Target, a PBP domain-containing protein from unclassified Gemmatimonadota: MLRRIRWALLTLALLPAAAGAQEVSYTLVVHTSNPVKSLTRDQVSRIFLRKATLWGNSKPVLPVDQAPDAAVRRTFTKRIHQRTIASVQTWWQQQTFAGIGVAPPERGSDVGVLDYVRKYPGAIGYVRAGVALGAGVKAIDVTP

Starting design, a 63-residue minibinder: MSEEEKKERLKEVIVEYQELVRKIFEQGGSDEEYPKLAYLMNEILSLAEQLGMNEIVDKLLGR

Structure prediction before any mutation:
Amino acid sequence: MLRRIRWALLTLALLPAAAGAQEVSYTLVVHTSNPVKSLTRDQVSRIFLRKATLWGNSKPVLPVDQAPDAAVRRTFTKRIHQRTIASVQTWWQQQTFAGIGVAPPERGSDVGVLDYVRKYPGAIGYVRAGVALGAGVKAIDVTP
Amino acid sequence: MSEEEKKERLKEVIVEYQELVRKIFEQGGSDEEYPKLAYLMNEILSLAEQLGMNEIVDKLLGR
Repeated sequence: MLRRIRWALLTLALLPAAAGAQEVSYTLVVHTSNPVKSLTRDQVSRIFLRKATLWGNSKPVLPVDQAPDAAVRRTFTKRIHQRTIASVQTWWQQQTFAGIGVAPPERGSDVGVLDYVRKYPGAIGYVRAGVALGAGVKAIDVTP
Repeated sequence: MSEEEKKERLKEVIVEYQELVRKIFEQGGSDEEYPKLAYLMNEILSLAEQLGMNEIVDKLLGR
């Protein structure tokens, strides 16, 4: 014989799975005179590690990084280089000690990066996604 | 430029490049020095190509 026992509403509180710390996304930016429209992740990594030094028009590539304490720098370094900032910094220390090269210049803000890219037609940098770029700067796509 | 002049220029640009790397490492870089670094590397690679010395230069610069 059925008992009409009310369901005890043991709502198991399904807290949303803790996604890891939410990452600040980025937009890759170049000067508007640069004809490039997209780069692969590997191409971007090679550019910022100074392993690729020329654009398709044979002009020098001028990478600019965000400062190491920027959340967007952490996202960029993880997604593009698949390494930590500390690991990349150690690699640069070794390159520079050997006289091979130096890390890109750094800027402490999105505005600082945009100003650098406006000034140097061969520049490539990154800013937080959704930042207004203004005149002289365009976004480019990063493909896998 | 003669082959000998290209070789001499290549040596000079490599020294200038390495000195600039050292300066930037020790003292920090100005904004004008990073474009200069890129132009020096481009001249090195161009001269190495013209001289058929790409492999030697790539090894020297850890490329």

The site consists mostly of target loops. The binder's first helix lies against target T96 and G99 through V102, while its second spans target L54, P60, L62, P105, R107 and Y120. All structures and binding outcomes here are computed predictions, not measurements. Each mutant is made from, and compared with, the best design so far, called the incumbent.

## Mutant 1

Problem: Would swapping the incumbent for the F25Y, Y34F, L37E mutant improve predicted binding?

Solution: No, it is a large setback. Binder L37, in helix 2, only grazes target V102, whereas E37 rests against it and forms a salt bridge with target R50. Y25 keeps target T96, and F34 keeps target P105 while adding V102. Partly burying a new charge or hydroxyl may cost more than these contacts repay, but the changes are not separated.

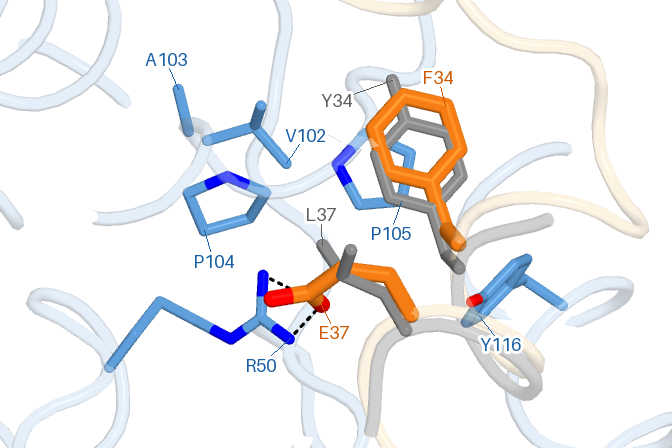
Y34F and L37E near target R50, V102 and P105, with old side chains gray, new ones orange and target residues blue. These views use one predicted model apiece and draw its polar contacts as dashes; some don't hold up in repeat predictions, and the text doesn't count them.

## Mutant 2

Problem: Predict the direction in which D31E shifts affinity.

Solution: Downward; affinity is predicted to drop. Either acid at this helix 2 position pairs with target R107. The longer glutamate also reaches target Y120, and binder Y34 gains target V102. The added contacts do not explain the decline, though aspartate may hold the charge at a better distance.

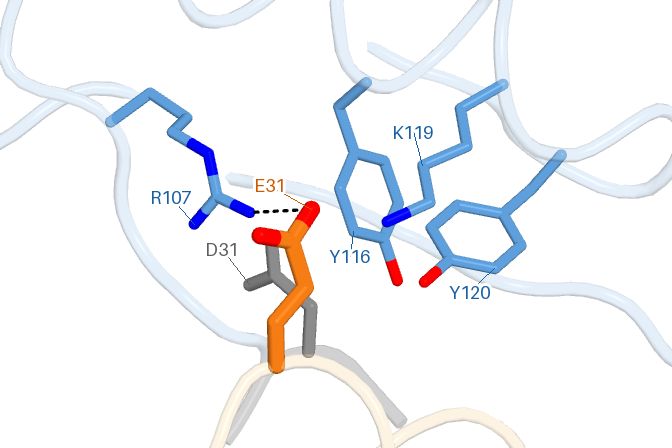
D31E beside target R107, K119 and Y120.

## Mutant 3

Problem: Characterise the binding outcome of E33D.

Solution: Predicted binding improves, and this mutant becomes the incumbent. Neither acid at this helix 2 position touches the target steadily, and binder Y39 loses its contact with target P60. The contacts leave the gain unexplained.

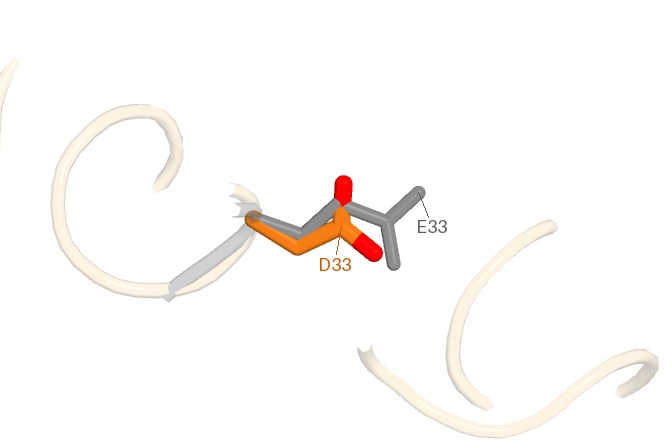
E33D, with no target residue close enough to draw.

## Mutant 4

Problem: Assume F25I, L60D and R63Q are introduced. Is binding predicted to drop?

Solution: Yes, steeply. The binder's terminal R63 hydrogen-bonds to the backbone of target R50 and K51, and L60 in helix 3 brushes target I100; neither replacement holds a steady contact. In helix 1, I25 touches target T96 and V102, but neighbouring V21 loses target G101 and V102. Any of these disturbances could contribute.

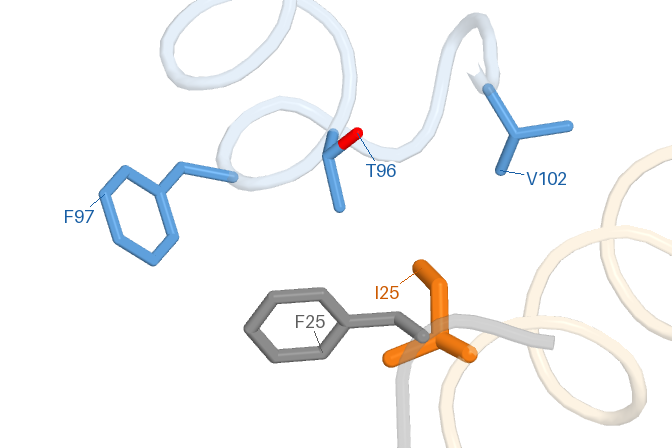
F25I among target T96, F97 and V102.

## Mutant 5

Problem: Would replacing the incumbent with the R63L mutant improve modelled binding?

Solution: No, it is a setback. Leucine lies against target K51, but its side chain cannot donate arginine's hydrogen bonds to the target backbone. Binder N42 also loses its backbone hydrogen bond and packing with target T53, while binder A38 gains target P60. The lost polar contacts plausibly outweigh the new nonpolar ones.

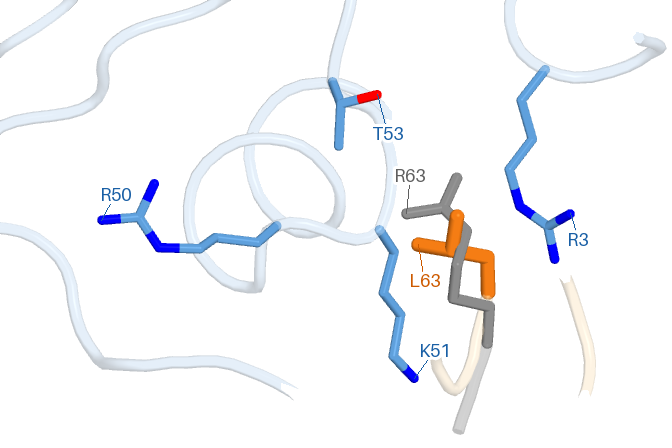
R63L near target R50, K51 and T53.

## Mutant 6

Problem: In which direction do V21A, N42A and L60P together shift affinity?

Solution: Downward; affinity is expected to fall. Binder V21 nestles against target T96, G99, G101 and V102, whereas alanine only skims V102. In helix 2, N42A removes the hydrogen bonds to target T53, and proline may distort helix 3. The pose shifts: binder A38 and Y39 meet target P60 and binder M41 meets T53, but R63 loses its backbone bonds. No single change can be blamed.

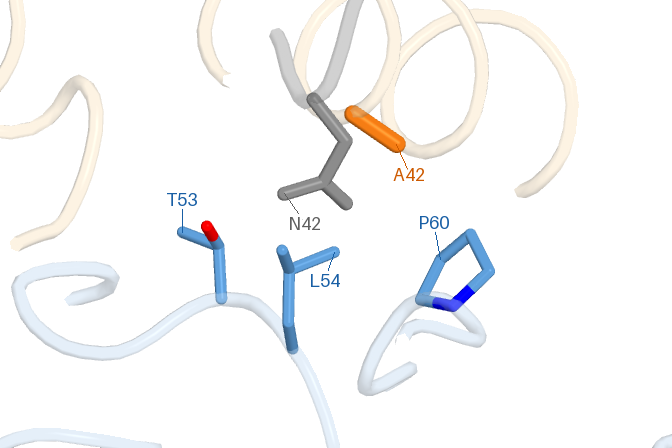
N42A beside target T53, L54 and P60.

## Mutant 7

Problem: Characterise the binding outcome of D31H, Y34F and L45F.

Solution: Predicted binding is severely impaired. In the incumbent's helix 2, D31 pairs with target R107, Y34 leans on target P105, and L45 lightly touches target T53. The mutant cannot be placed reliably, so its contacts are unknown. Removing the acid opposite R107 is a reasonable but unproven suspect.

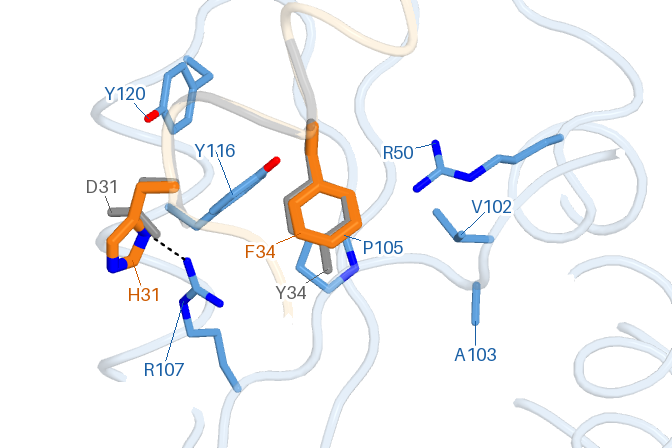
Y34F and D31H with target P105, R107, Y116 and Y120.

## Mutant 8

Problem: Suppose Q27N is introduced. Is binding predicted to drop?

Solution: No, it is predicted to stay level, and the incumbent stays. Neither amide at this helix 1 position engages the target steadily, which probably explains the tolerance. Binder P35 loses contact with target L62 at no evident cost.

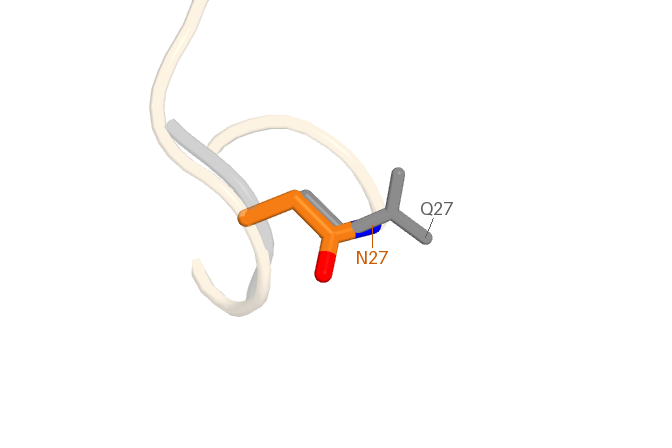
Q27N, with no target residue near enough to show.

## Mutant 9

Problem: Would swapping the incumbent for the K6R, V21I, Y34F mutant improve predicted binding?

Solution: Yes, greatly, and all three changes join E33D in the new incumbent. Binder position 6 has no steady target contact before or after. The larger I21 retains target T96, G99 and G101 but gives up V102, while F34 stays on target P105 without tyrosine's hydroxyl. Binder M41 gains target T53, and binder K59 and L60 gain target I100, although R63 loses its backbone bonds. Better nonpolar fit may be responsible, but no change earns the credit alone. Y34F also appears in mutants 1 and 7, so a poor combination need not condemn each member.

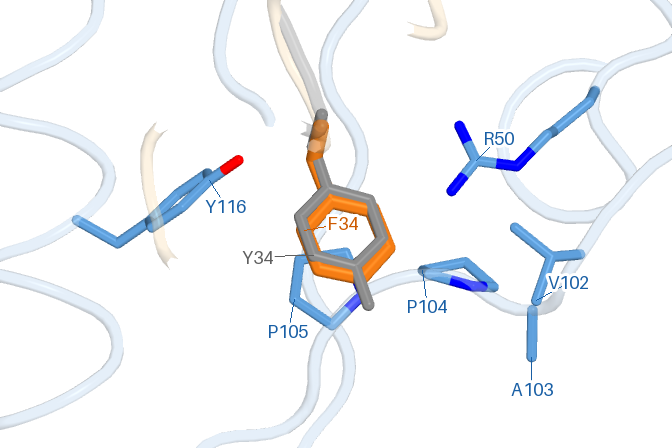
Y34F near target V102, P105 and Y116.

## Mutant 10

Problem: Predict the direction in which F25Y alone shifts affinity.

Solution: Sharply downward, by prediction. Both rings contact target T96, yet with tyrosine, helix 3 loosens: binder K59 and L60 lose target I100, and L61 loses target K51. Binder R63 regains a bond to the K51 backbone. The added hydroxyl may be hard to accommodate near T96, which could also contribute to mutant 1's result.

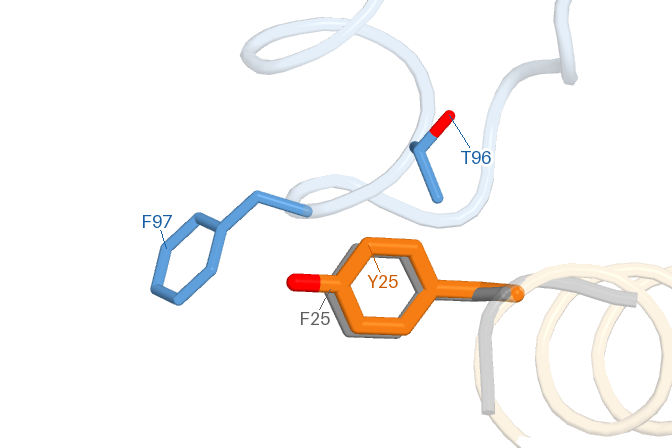
F25Y beside target T96 and F97.

## Mutant 11

Problem: Characterise the binding outcome of F25Y, M41E and L60R.

Solution: Modelled binding is greatly impaired. Binder M41 and L60 sit against target T53 and I100 respectively, which their charged replacements scarcely reach. Binder K59 and L61 lose their contacts too, although I21 gains I100 and Y25 keeps T96. Charges may suit these spots poorly, but F25Y alone already gives a large predicted loss.

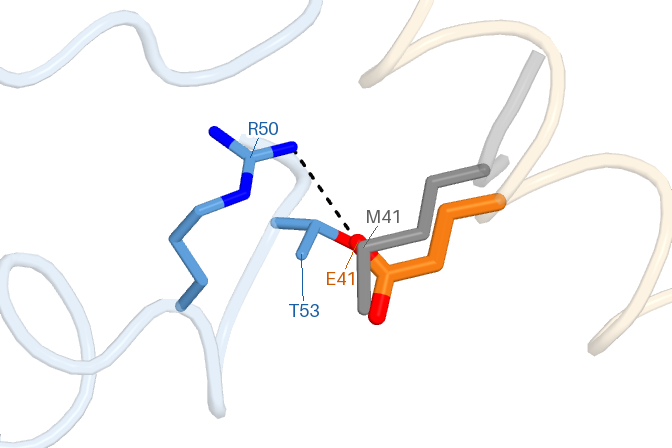
M41E near target R50 and T53.

## Mutant 12

Problem: Assume D31E is introduced into the present incumbent. Is binding predicted to drop?

Solution: Yes, it is predicted to drop. Binder D31 now forms salt bridges with target R107 and K119; glutamate keeps these and adds a hydrogen bond and packing with target Y120. Binder I21 gains target I100 and R63 recovers its backbone bonds, but M41 leaves target T53, and K59 and L60 leave I100. As in mutant 2, the shorter acid seems to fit better.

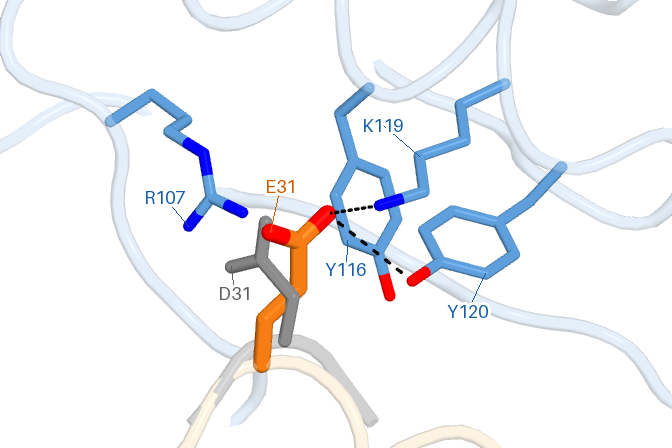
D31E among target R107, Y116, K119 and Y120.

## Mutant 13

Problem: Would trading the incumbent for the F25N mutant improve computed binding?

Solution: No, it is a setback. Asparagine still touches target T96, but binder M41 loses target T53, and K59 and L60 lose target I100. New contacts from binder I21 to I100 and from R63 to the target K51 backbone do not compensate. Together with F25Y, this suggests that position 25 prefers a nonpolar side chain.

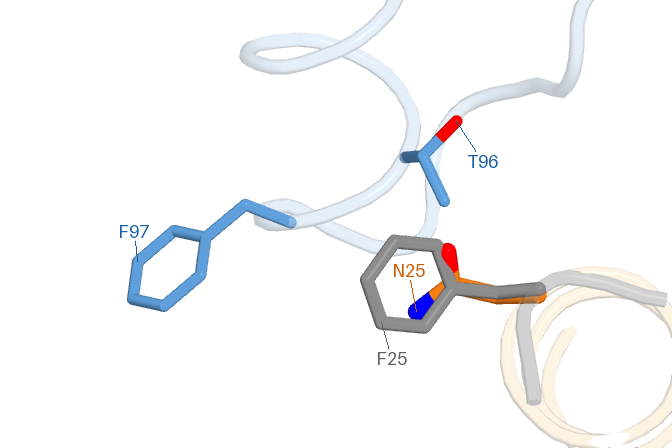
F25N beside target T96 and F97.

## Mutant 14

Problem: Which way do F25L, N42E and L60I move affinity?

Solution: Downward; a large drop is predicted. Binder N42 hydrogen-bonds to the backbone and side chain of target T53, whereas glutamate, lacking an amide donor, keeps only the contact with target L54. L25 still meets target T96, but binder I60 and K59 lose hold of I100, while A38 and Y39 gain target P60. The lost hydrogen bonds are one plausible cause among several.

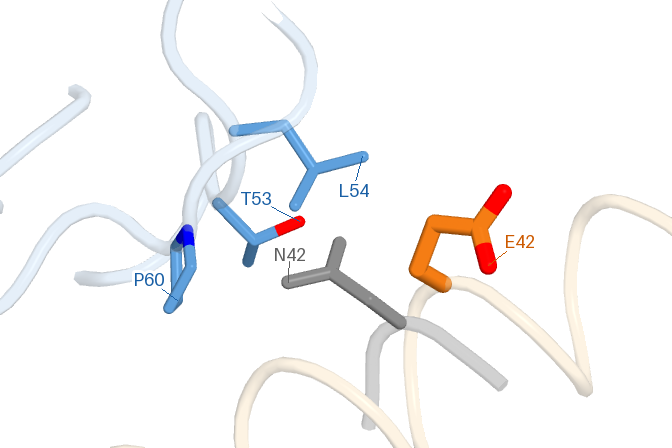
N42E near target T53, L54 and P60.

## Mutant 15

Problem: Characterise the binding outcome of Y17F.

Solution: Predicted binding is essentially unchanged, so the incumbent remains. Binder Y17, in helix 1, rests on target I100 and hydrogen-bonds to its backbone. Phenylalanine keeps only the packing, and binder I21 also picks up I100. The ring appears to matter more than the hydroxyl, or the new contact offsets the loss.

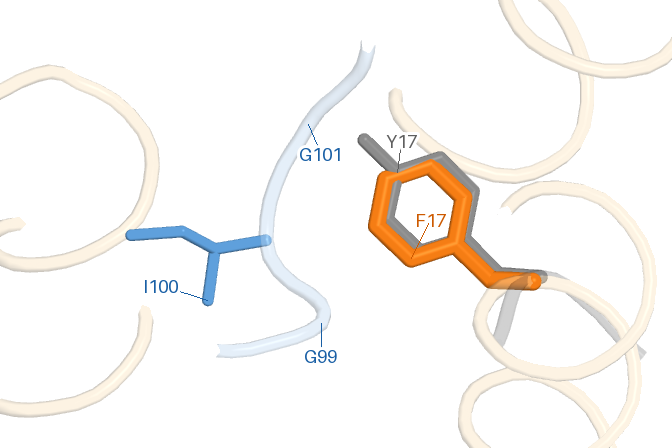
Y17F beside target G99, I100 and G101.

## Mutant 16

Problem: Suppose L60F is introduced. Is binding predicted to drop?

Solution: No, it is predicted to stay level, and the change is not carried forward. Leucine and phenylalanine both reach from helix 3 to target I100. That nonpolar side chain apparently accepts either partner, with no reward for extra bulk.

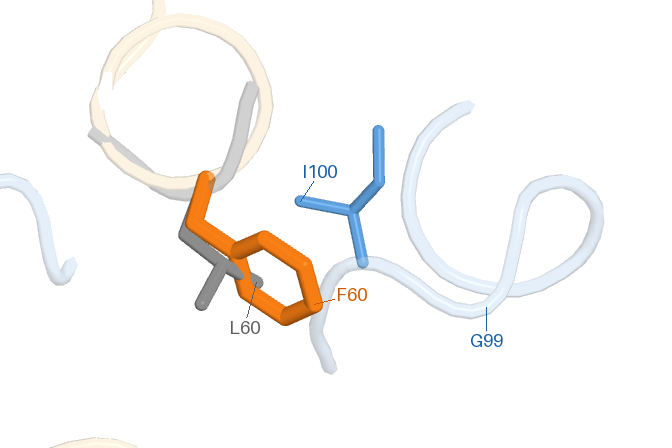
L60F near target G99 and I100.

## Mutant 17

Problem: Would swapping the incumbent for the A38K mutant improve predicted binding?

Solution: No, it is a major setback. Binder A38, in helix 2, makes only glancing contact with target P60, V61 and L62. The lysine mutant yields no trustworthy placement. A long, charged side chain probably finds too little room against this nonpolar stretch: light contact need not mean free space.

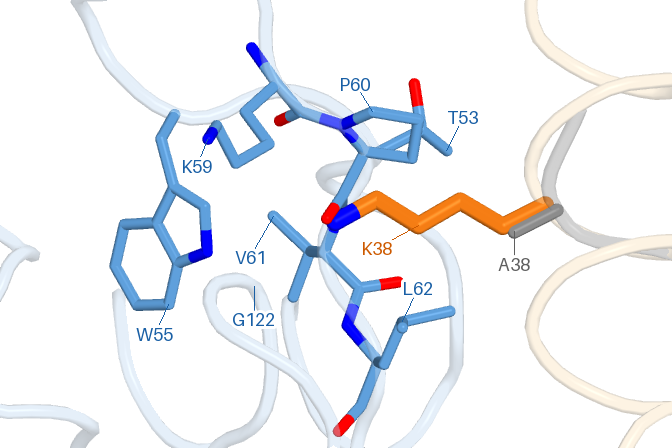
A38K laid onto the incumbent's pose, near target P60, V61 and L62.

## What the target wants

The best design is mutant 9, which carries K6R, V21I, E33D and Y34F. It is predicted to bind far better than the start, with a confidently modelled interface.

Final sequence: MSEEERKERLKEVIVEYQELIRKIFEQGGSDEDFPKLAYLMNEILSLAEQLGMNEIVDKLLGR

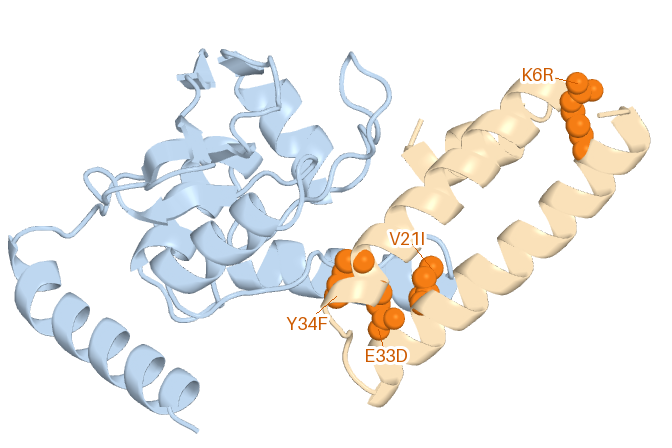
The final complex, with the target pale blue, the binder pale orange and side chains that differ from the start as orange spheres.

The predictions favor a nonpolar face on helix 1 against target T96 through V102: tyrosine or phenylalanine at binder position 17, isoleucine at 21 and 24, and phenylalanine at 25. On helix 2, they favor aspartate at 31 opposite target R107 and K119, a small residue at 38, and asparagine at 42 to hydrogen-bond with target T53. Binder F34 covers target P105, P35 meets target L62 and Y120, and M41 meets T53. On helix 3, leucine or phenylalanine at 60 suits target I100, flanked by binder K59 on I100 and L61 on target K51.

Support varies. I21 and F34 succeed only in a group with K6R, positions 41 and 42 are never changed alone, and positions 24, 35, 59 and 61 are untested. Aspartate at 33 is favored for no visible reason. Arginine at 63 fares better than leucine, although the best design does without its hydrogen bonds.

The predictions argue against tyrosine or asparagine at 25, glutamate at 31 and lysine at 38. Less certainly, they disfavor charges at 37, 41 or 60 and the loss of the amide at 42.